Engineer: The target is a DUF961 domain-containing protein: MANRIQEIALTEKNLGSKIKAIYKTERDIYVNGAPVRGRVFTASSEKQRDFEIFVPHLRNSQMLNGREEVKLIDPVARINVKRNNIGNSRSIDMVVYAKRLEVVGGNK
The starting nanobody, numbered sequentially along its chain, is: QVQLVETGGGLVQPGGSLRLSCTASGFEFHLYFMTWYRQAPGKQRELVAVISSDGSGTNYTDSVRGRFTISRDNTKNMVYLQMNSLKPEDTAVYYCNVADSDSWGQGTQVTVSS

In silico complex, binder last:
Amino acid sequence: MANRIQEIALTEKNLGSKIKAIYKTERDIYVNGAPVRGRVFTASSEKQRDFEIFVPHLRNSQMLNGREEVKLIDPVARINVKRNNIGNSRSIDMVVYAKRLEVVGGNK
Amino acid sequence: QVQLVETGGGLVQPGGSLRLSCTASGFEFHLYFMTWYRQAPGKQRELVAVISSDGSGTNYTDSVRGRFTISRDNTKNMVYLQMNSLKPEDTAVYYCNVADSDSWGQGTQVTVSS
Repeated sequence: MANRIQEIALTEKNLGSKIKAIYKTERDIYVNGAPVRGRVFTASSEKQRDFEIFVPHLRNSQMLNGREEVKLIDPVARINVKRNNIGNSRSIDMVVYAKRLEVVGGNK
Repeated sequence: QVQLVETGGGLVQPGGSLRLSCTASGFEFHLYFMTWYRQAPGKQRELVAVISSDGSGTNYTDSVRGRFTISRDNTKNMVYLQMNSLKPEDTAVYYCNVADSDSWGQGTQVTVSS
């Protein structure tokens, strides 16, 4: 994404090494003032219970069936831009943004 | 209701130190990342440091790496930011927050002035 988005890289020390995720919803986040549609997943790990992962773009390869163990590709912490132009929309202040998810054990 | 109260700011000389504190309530503090942010006049709010829910994973924006240390005490629902070798460019209002919150505290002003 754009150079204007400030981010902090995340590691296994931050997120844990065994992450399980389940699809939650689709939503837009704003990147350089433009909406990027993606999927939100609820996740947990041995180090952190309950965090949200945003994965940009609605690629079929990024759908999960139920709760699956995943590896996050290029995870970063980012600020979500605060908006009130859709009324009740709520800006998430910091979210884990991942380029994509890979299901662990890929021969299921 | 998420509530965040930042304290510990003040006026310091370049090279000085401050320790900021953040008291958090209204959510299950030990389950979530905590983040320090700052906002200088006329600038966008920016990330400063992140800390994992158990305190074991920290990371920083490049401009503060090696000078600032984030820590937390889950028994007290507190996050800290130890700020050493302060520079005029660190002048800002500092905020803490949790990822799933649109509630902000008033922040604490840090002013680094010669």

Analyst: Every structure and every shift in binding here is computed rather than measured.

Engineer: What do L31Y in the binder's CDR1 and S53P in CDR2 do together?

Analyst: Predicted affinity is much lower, with no reliable pose. L31 rested against target R49, while S53 hydrogen-bonded to the backbone of target K47. Proline lacks that hydroxyl and tyrosine adds bulk, so either could be responsible.

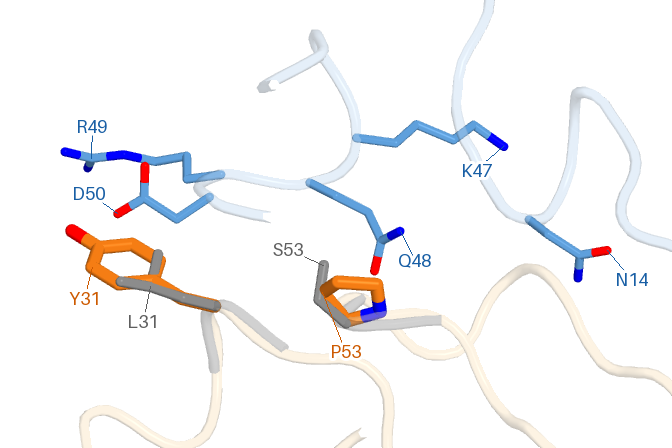
L31Y and S53P overlaid on the earlier pose near target K47, Q48 and R49, with old side chains gray, new ones orange and target residues blue. Each close-up shows one of several predicted models, with close polar atoms joined by dashes; a bond that most other predictions lack is treated as absent in the text.

Engineer: How about V50K in CDR2?

Analyst: The modelled interface deteriorates sharply, and the pose becomes uncertain. V50 lay against target I8, a hydrophobic contact that probably cannot accommodate a long, charged lysine.

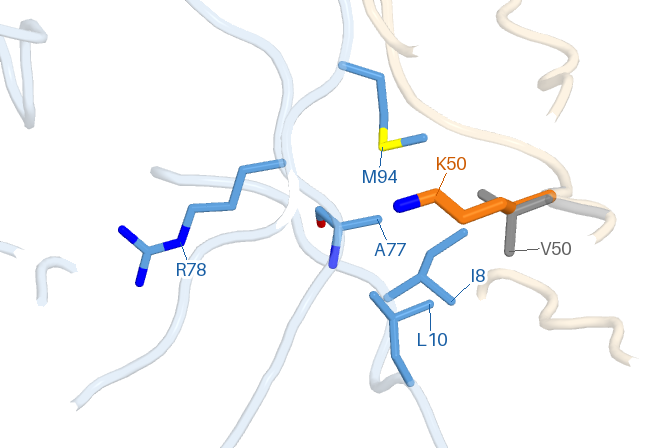
V50K overlaid on the earlier pose near target I8, L10 and M94.

Engineer: And S53D alone?

Analyst: It ranks far lower, without a dependable pose. Serine's hydroxyl can donate a hydrogen bond to the backbone of target K47. Aspartate, like proline, cannot, which may explain the loss.

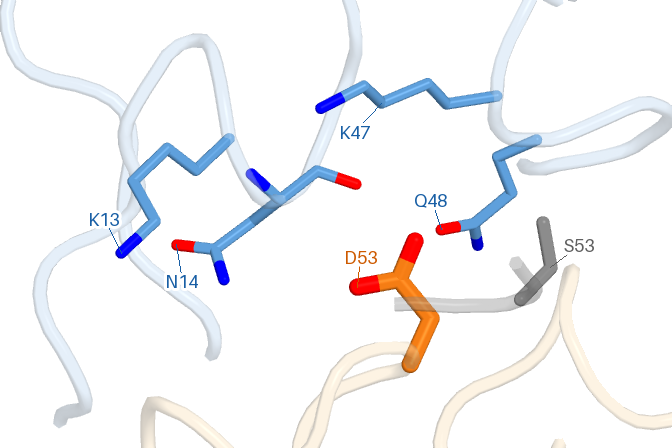
S53D near target N14, K47 and Q48.

Engineer: What happens with G57D and T58W in CDR2?

Analyst: The modelled interaction gets much weaker, and no convincing pose emerges. G57's backbone hydrogen-bonded to target N14, which T58 only grazed. Either larger side chain might crowd this close approach.

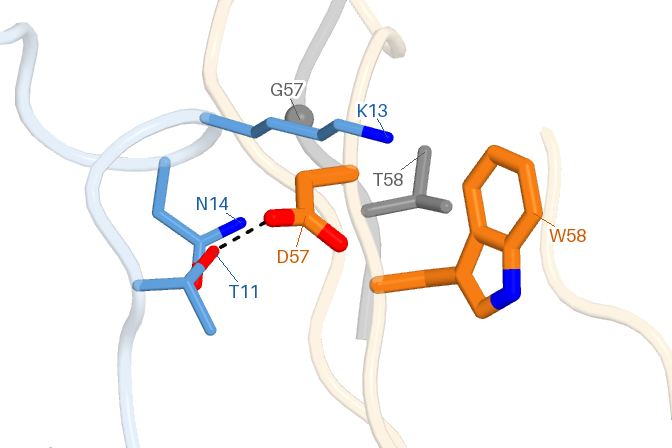
G57D and T58W near target T11, K13 and N14.

Engineer: What about S101A in CDR3?

Analyst: Predicted affinity is higher, making this the running best. Serine brushed target D93, and alanine brushes target I92. The hydroxyl seems dispensable, but such faint contacts don't explain the gain.

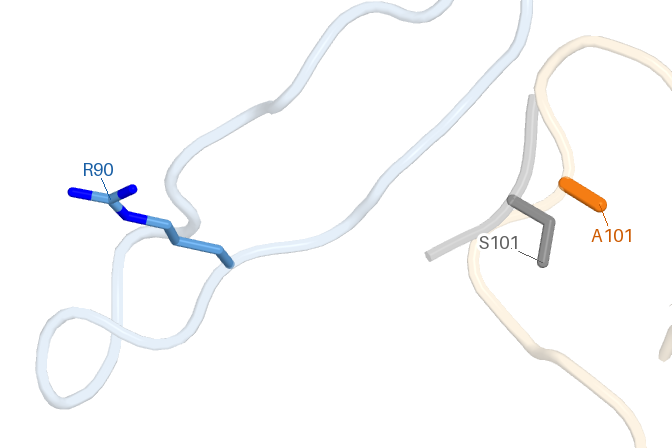
S101A near target R90.

Engineer: Keeping A101, what if we add N59V in CDR2 and N97V in CDR3?

Analyst: That variant ranks far lower and has no trustworthy pose. N59 sat against target I8 and hydrogen-bonded to the backbone of target A9, a bond valine's side chain cannot make. N97 had no stable contact, but the effects aren't separated here.

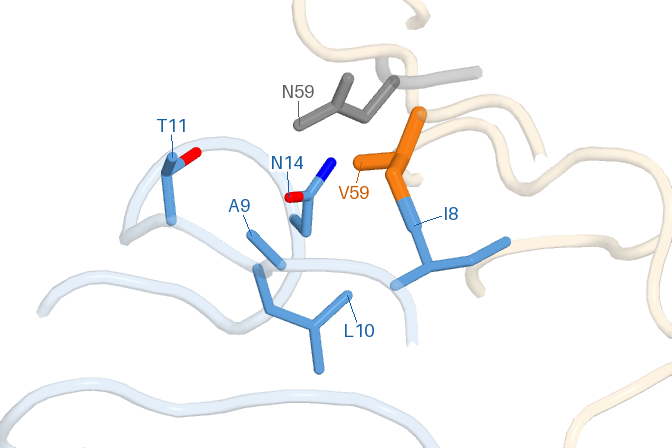
N59V near target I8, A9 and L10.

Engineer: And N59V with S52N in CDR2?

Analyst: The modelled interface deteriorates badly, leaving the pose unresolved. S52 touched target N14 and hydrogen-bonded to the backbone of target K13. Asparagine could do likewise, so suspicion falls on losing N59's bond.

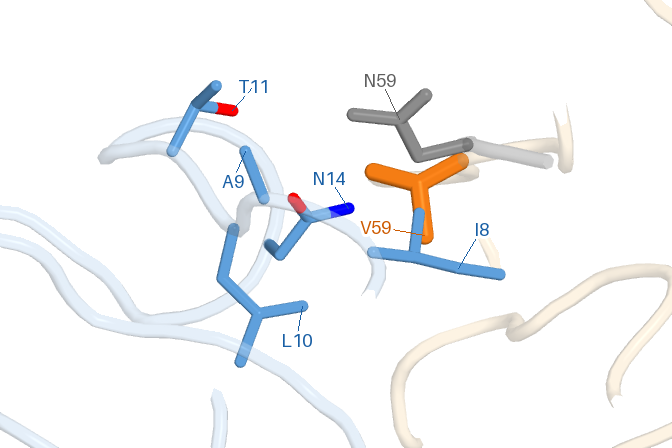
N59V beside target I8, A9 and N14.

Engineer: What about N59V with Y32K in CDR1?

Analyst: Predicted affinity is again much lower, with no credible pose. Y32 lay against target D50, where lysine's charge seems reasonable. N59V is the common thread, though it never appears alone.

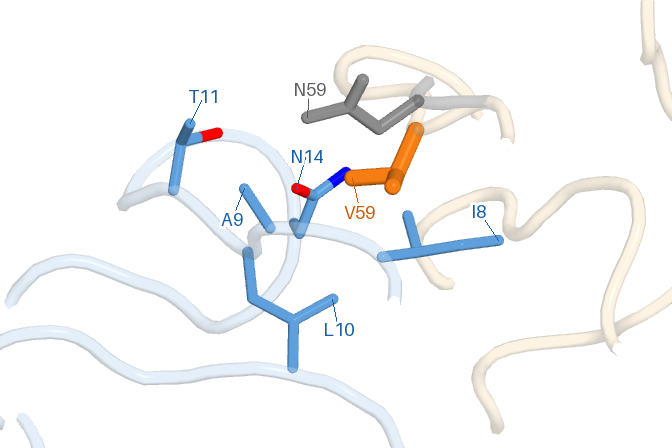
N59V overlaid on the earlier pose near target I8, A9 and T11.

Engineer: How do S52N and N97V fare together?

Analyst: The modelled interaction gets stronger, and both join the running best. N52 preserves serine's contacts with target K13 and N14. V97 now nestles against target I92, D93 and M94, while binder F33 reaches target F51 and binder T35 reaches target M94. Binder L31 loses target R49 but takes over F33's backbone bond to target Q48. Added hydrophobic packing plausibly helps, although the changes share the credit. Their success further implicates N59V in the earlier losses.

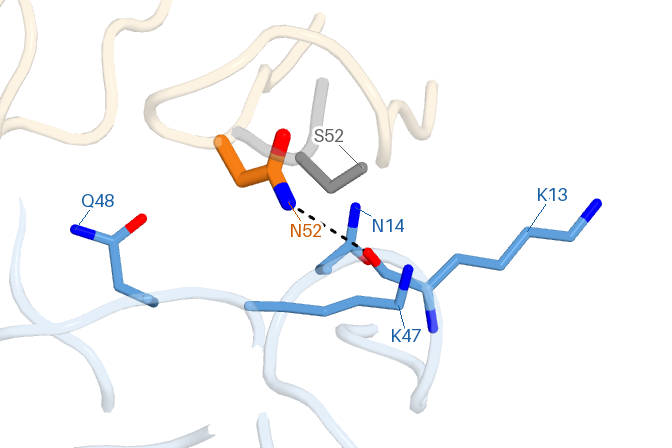
S52N near target K13, N14 and Q48.

Engineer: From there, what do T35N in CDR1 and S103N in CDR3 do?

Analyst: They rank far lower, and the pose is no longer reliable. T35 leaned on target M94, which may suit the more polar asparagine poorly. S103 paired backbone to backbone with target I92, and a larger side chain might disturb that.

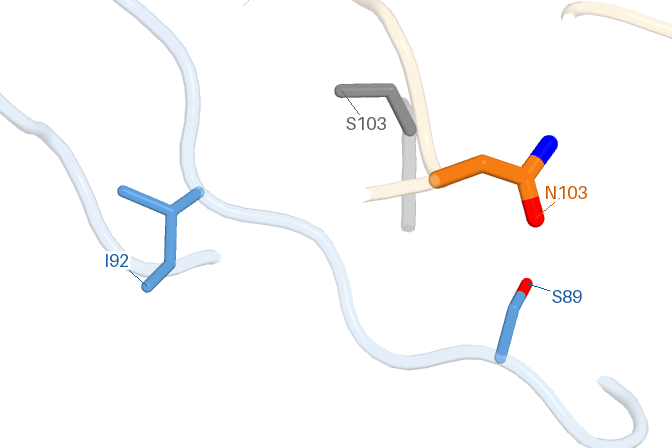
S103N near target S89 and I92.

Engineer: And Y32W with V98Y in CDR3?

Analyst: Predicted affinity is far lower. Position 32 still just skims target Q48, and 98 keeps its backbone bond to target M94. Binder A101 and W104 gain contacts with target S91, but binder F33, A99 and D100 lose contacts with target F51, M94 and E52, respectively. The added bulk may displace these neighbours.

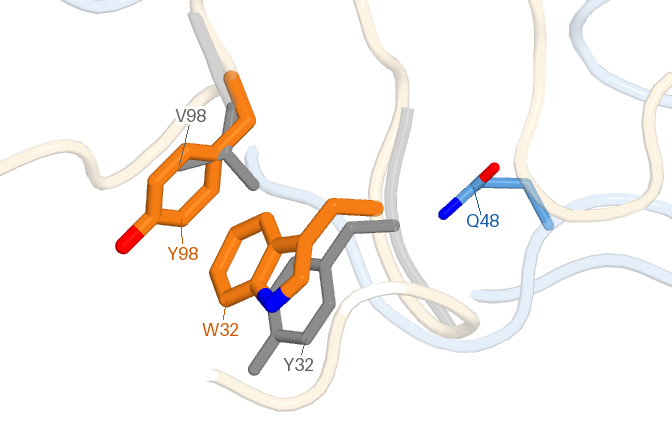
V98Y and Y32W, with target Q48.

Engineer: What comes of N52T and T58I?

Analyst: The modelled interaction gets much weaker, and the binder adopts a different pose. T52 lies against target I8, abandoning target K13 and N14, while I58 loses threonine's slight touch on N14. Branching at 52 may hinder the bond that serine and asparagine both make, but I58 could contribute.

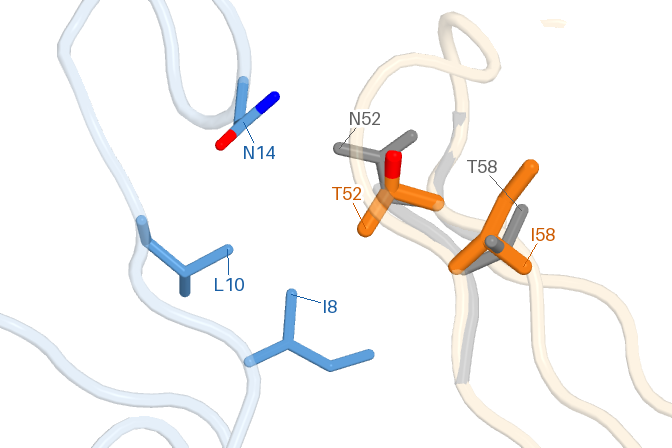
N52T and T58I near target I8, L10 and N14, with the old binder overlaid on the new pose.

Engineer: What about Y32K with D102G in CDR3?

Analyst: The modelled interface improves, so both enter the running best. K32 grazes target Q48, as tyrosine did. D102 hydrogen-bonded to target S91 but sat near the equally negative target D93, whereas glycine only skims that stretch. Relieving repulsion may outweigh the lost bond, though D102G isn't isolated. Binder L31 also regains target R49, and binder Q44 bonds to the backbone of target R4.

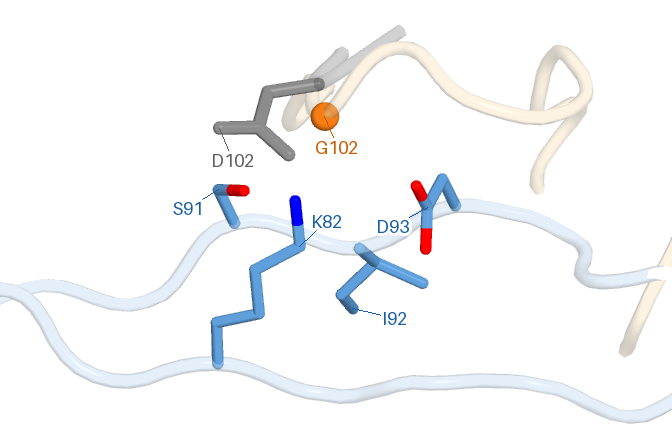
D102G near target K82, S91, I92 and D93.

Engineer: On that design, what do F33T in CDR1 and G102F do?

Analyst: The variant ranks much lower, with no settled pose. F33 filled a patch formed by target N14, L15, Q48, F51, M94 and V96, which threonine is probably too small to cover. Phenylalanine at 102 could also crowd target S91 through D93.

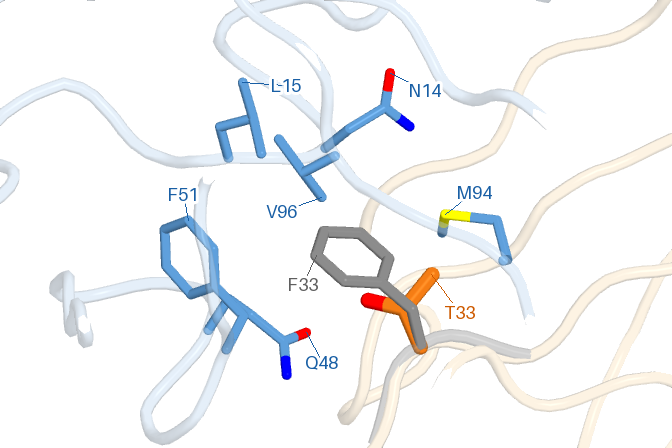
F33T overlaid on the earlier pose among target L15, F51, M94 and V96.

Engineer: And V97E alone?

Analyst: Predicted affinity is much lower. Glutamate loses valine's contact with target I92 and stays against target D93, likely trading hydrophobic packing for repulsion. Binder V98's backbone bond to target M94 disappears, as do framework contacts with target E7 and N32, despite a new one with target Q6.

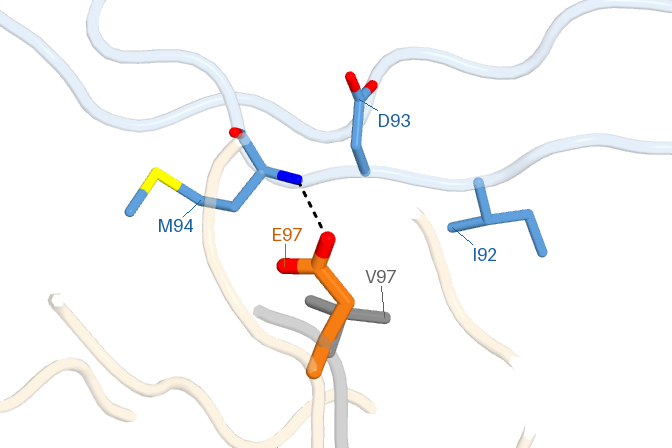
V97E near target I92, D93 and M94.

Engineer: How does A101Q do?

Analyst: The modelled interaction is essentially unchanged, so A101 stays. Alanine's backbone hydrogen-bonded to target D93, whereas glutamine only brushes target I92 and D93. Binder V97 gains contact with target M94, perhaps compensating.

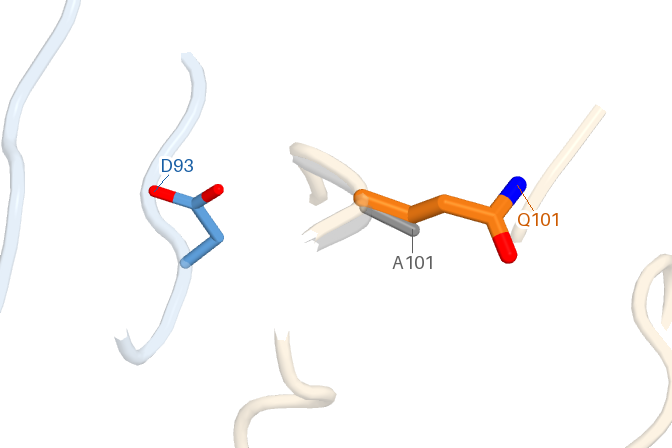
A101Q near target D93.

Engineer: What about N52K with V98I?

Analyst: The modelled interface deteriorates severely, without a reliable pose. N52 hydrogen-bonded to the backbones of target K13 and N14, where lysine may be too long or repelled by K13. Isoleucine might also disturb V98's backbone pairing with target M94.

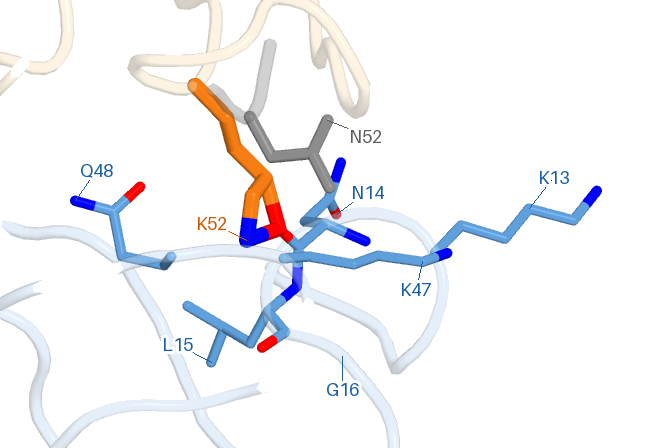
N52K near target K13, N14 and K47.

Engineer: Which design is best overall?

Analyst: The one carrying Y32K, S52N, N97V, S101A and D102G ranks far higher than the start, with a confidently predicted interface: QVQLVETGGGLVQPGGSLRLSCTASGFEFHLKFMTWYRQAPGKQRELVAVINSDGSGTNYTDSVRGRFTISRDNTKNMVYLQMNSLKPEDTAVYYCVVADAGSWGQGTQVTVSS

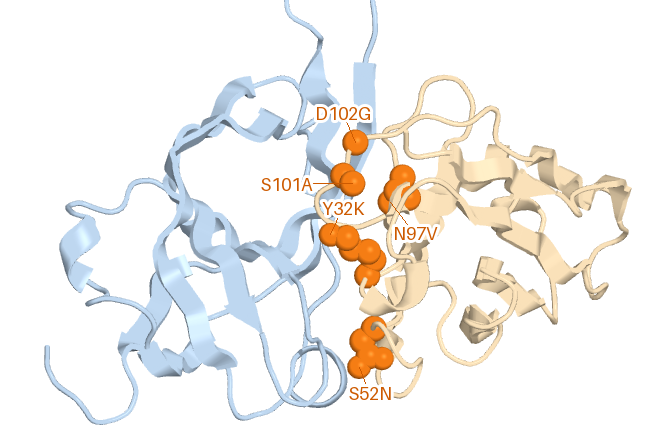
The final complex, with the target pale blue, the binder pale orange and changed side chains as orange spheres.

Engineer: So what does this target want from a binder?

Analyst: The predictions favor a CDR3 that pairs with the target's I92 to M94 strand through the backbones of binder V98, D100 and S103. Alongside it, they favor hydrophobic valine at 97 and uncharged glycine at 102, both near target D93.

They also favor hydrophobic cover: binder F33 over target F51, M94 and V96, binder T35 on target M94, binder V50 on target I8, and framework Y37 and L47 around target I79. In CDR2, compact polar residues at 52, 53 and 59 bond to the target backbone at K13, K47 and A9, respectively, with glycine at 57 beside target N14.

Avoid lysine at 50, aspartate at 53 and glutamate at 97, each of which sharply lowers predicted affinity alone. Replacing N59, shrinking F33 or enlarging V98 also looks unfavorable, though that evidence comes only from paired changes.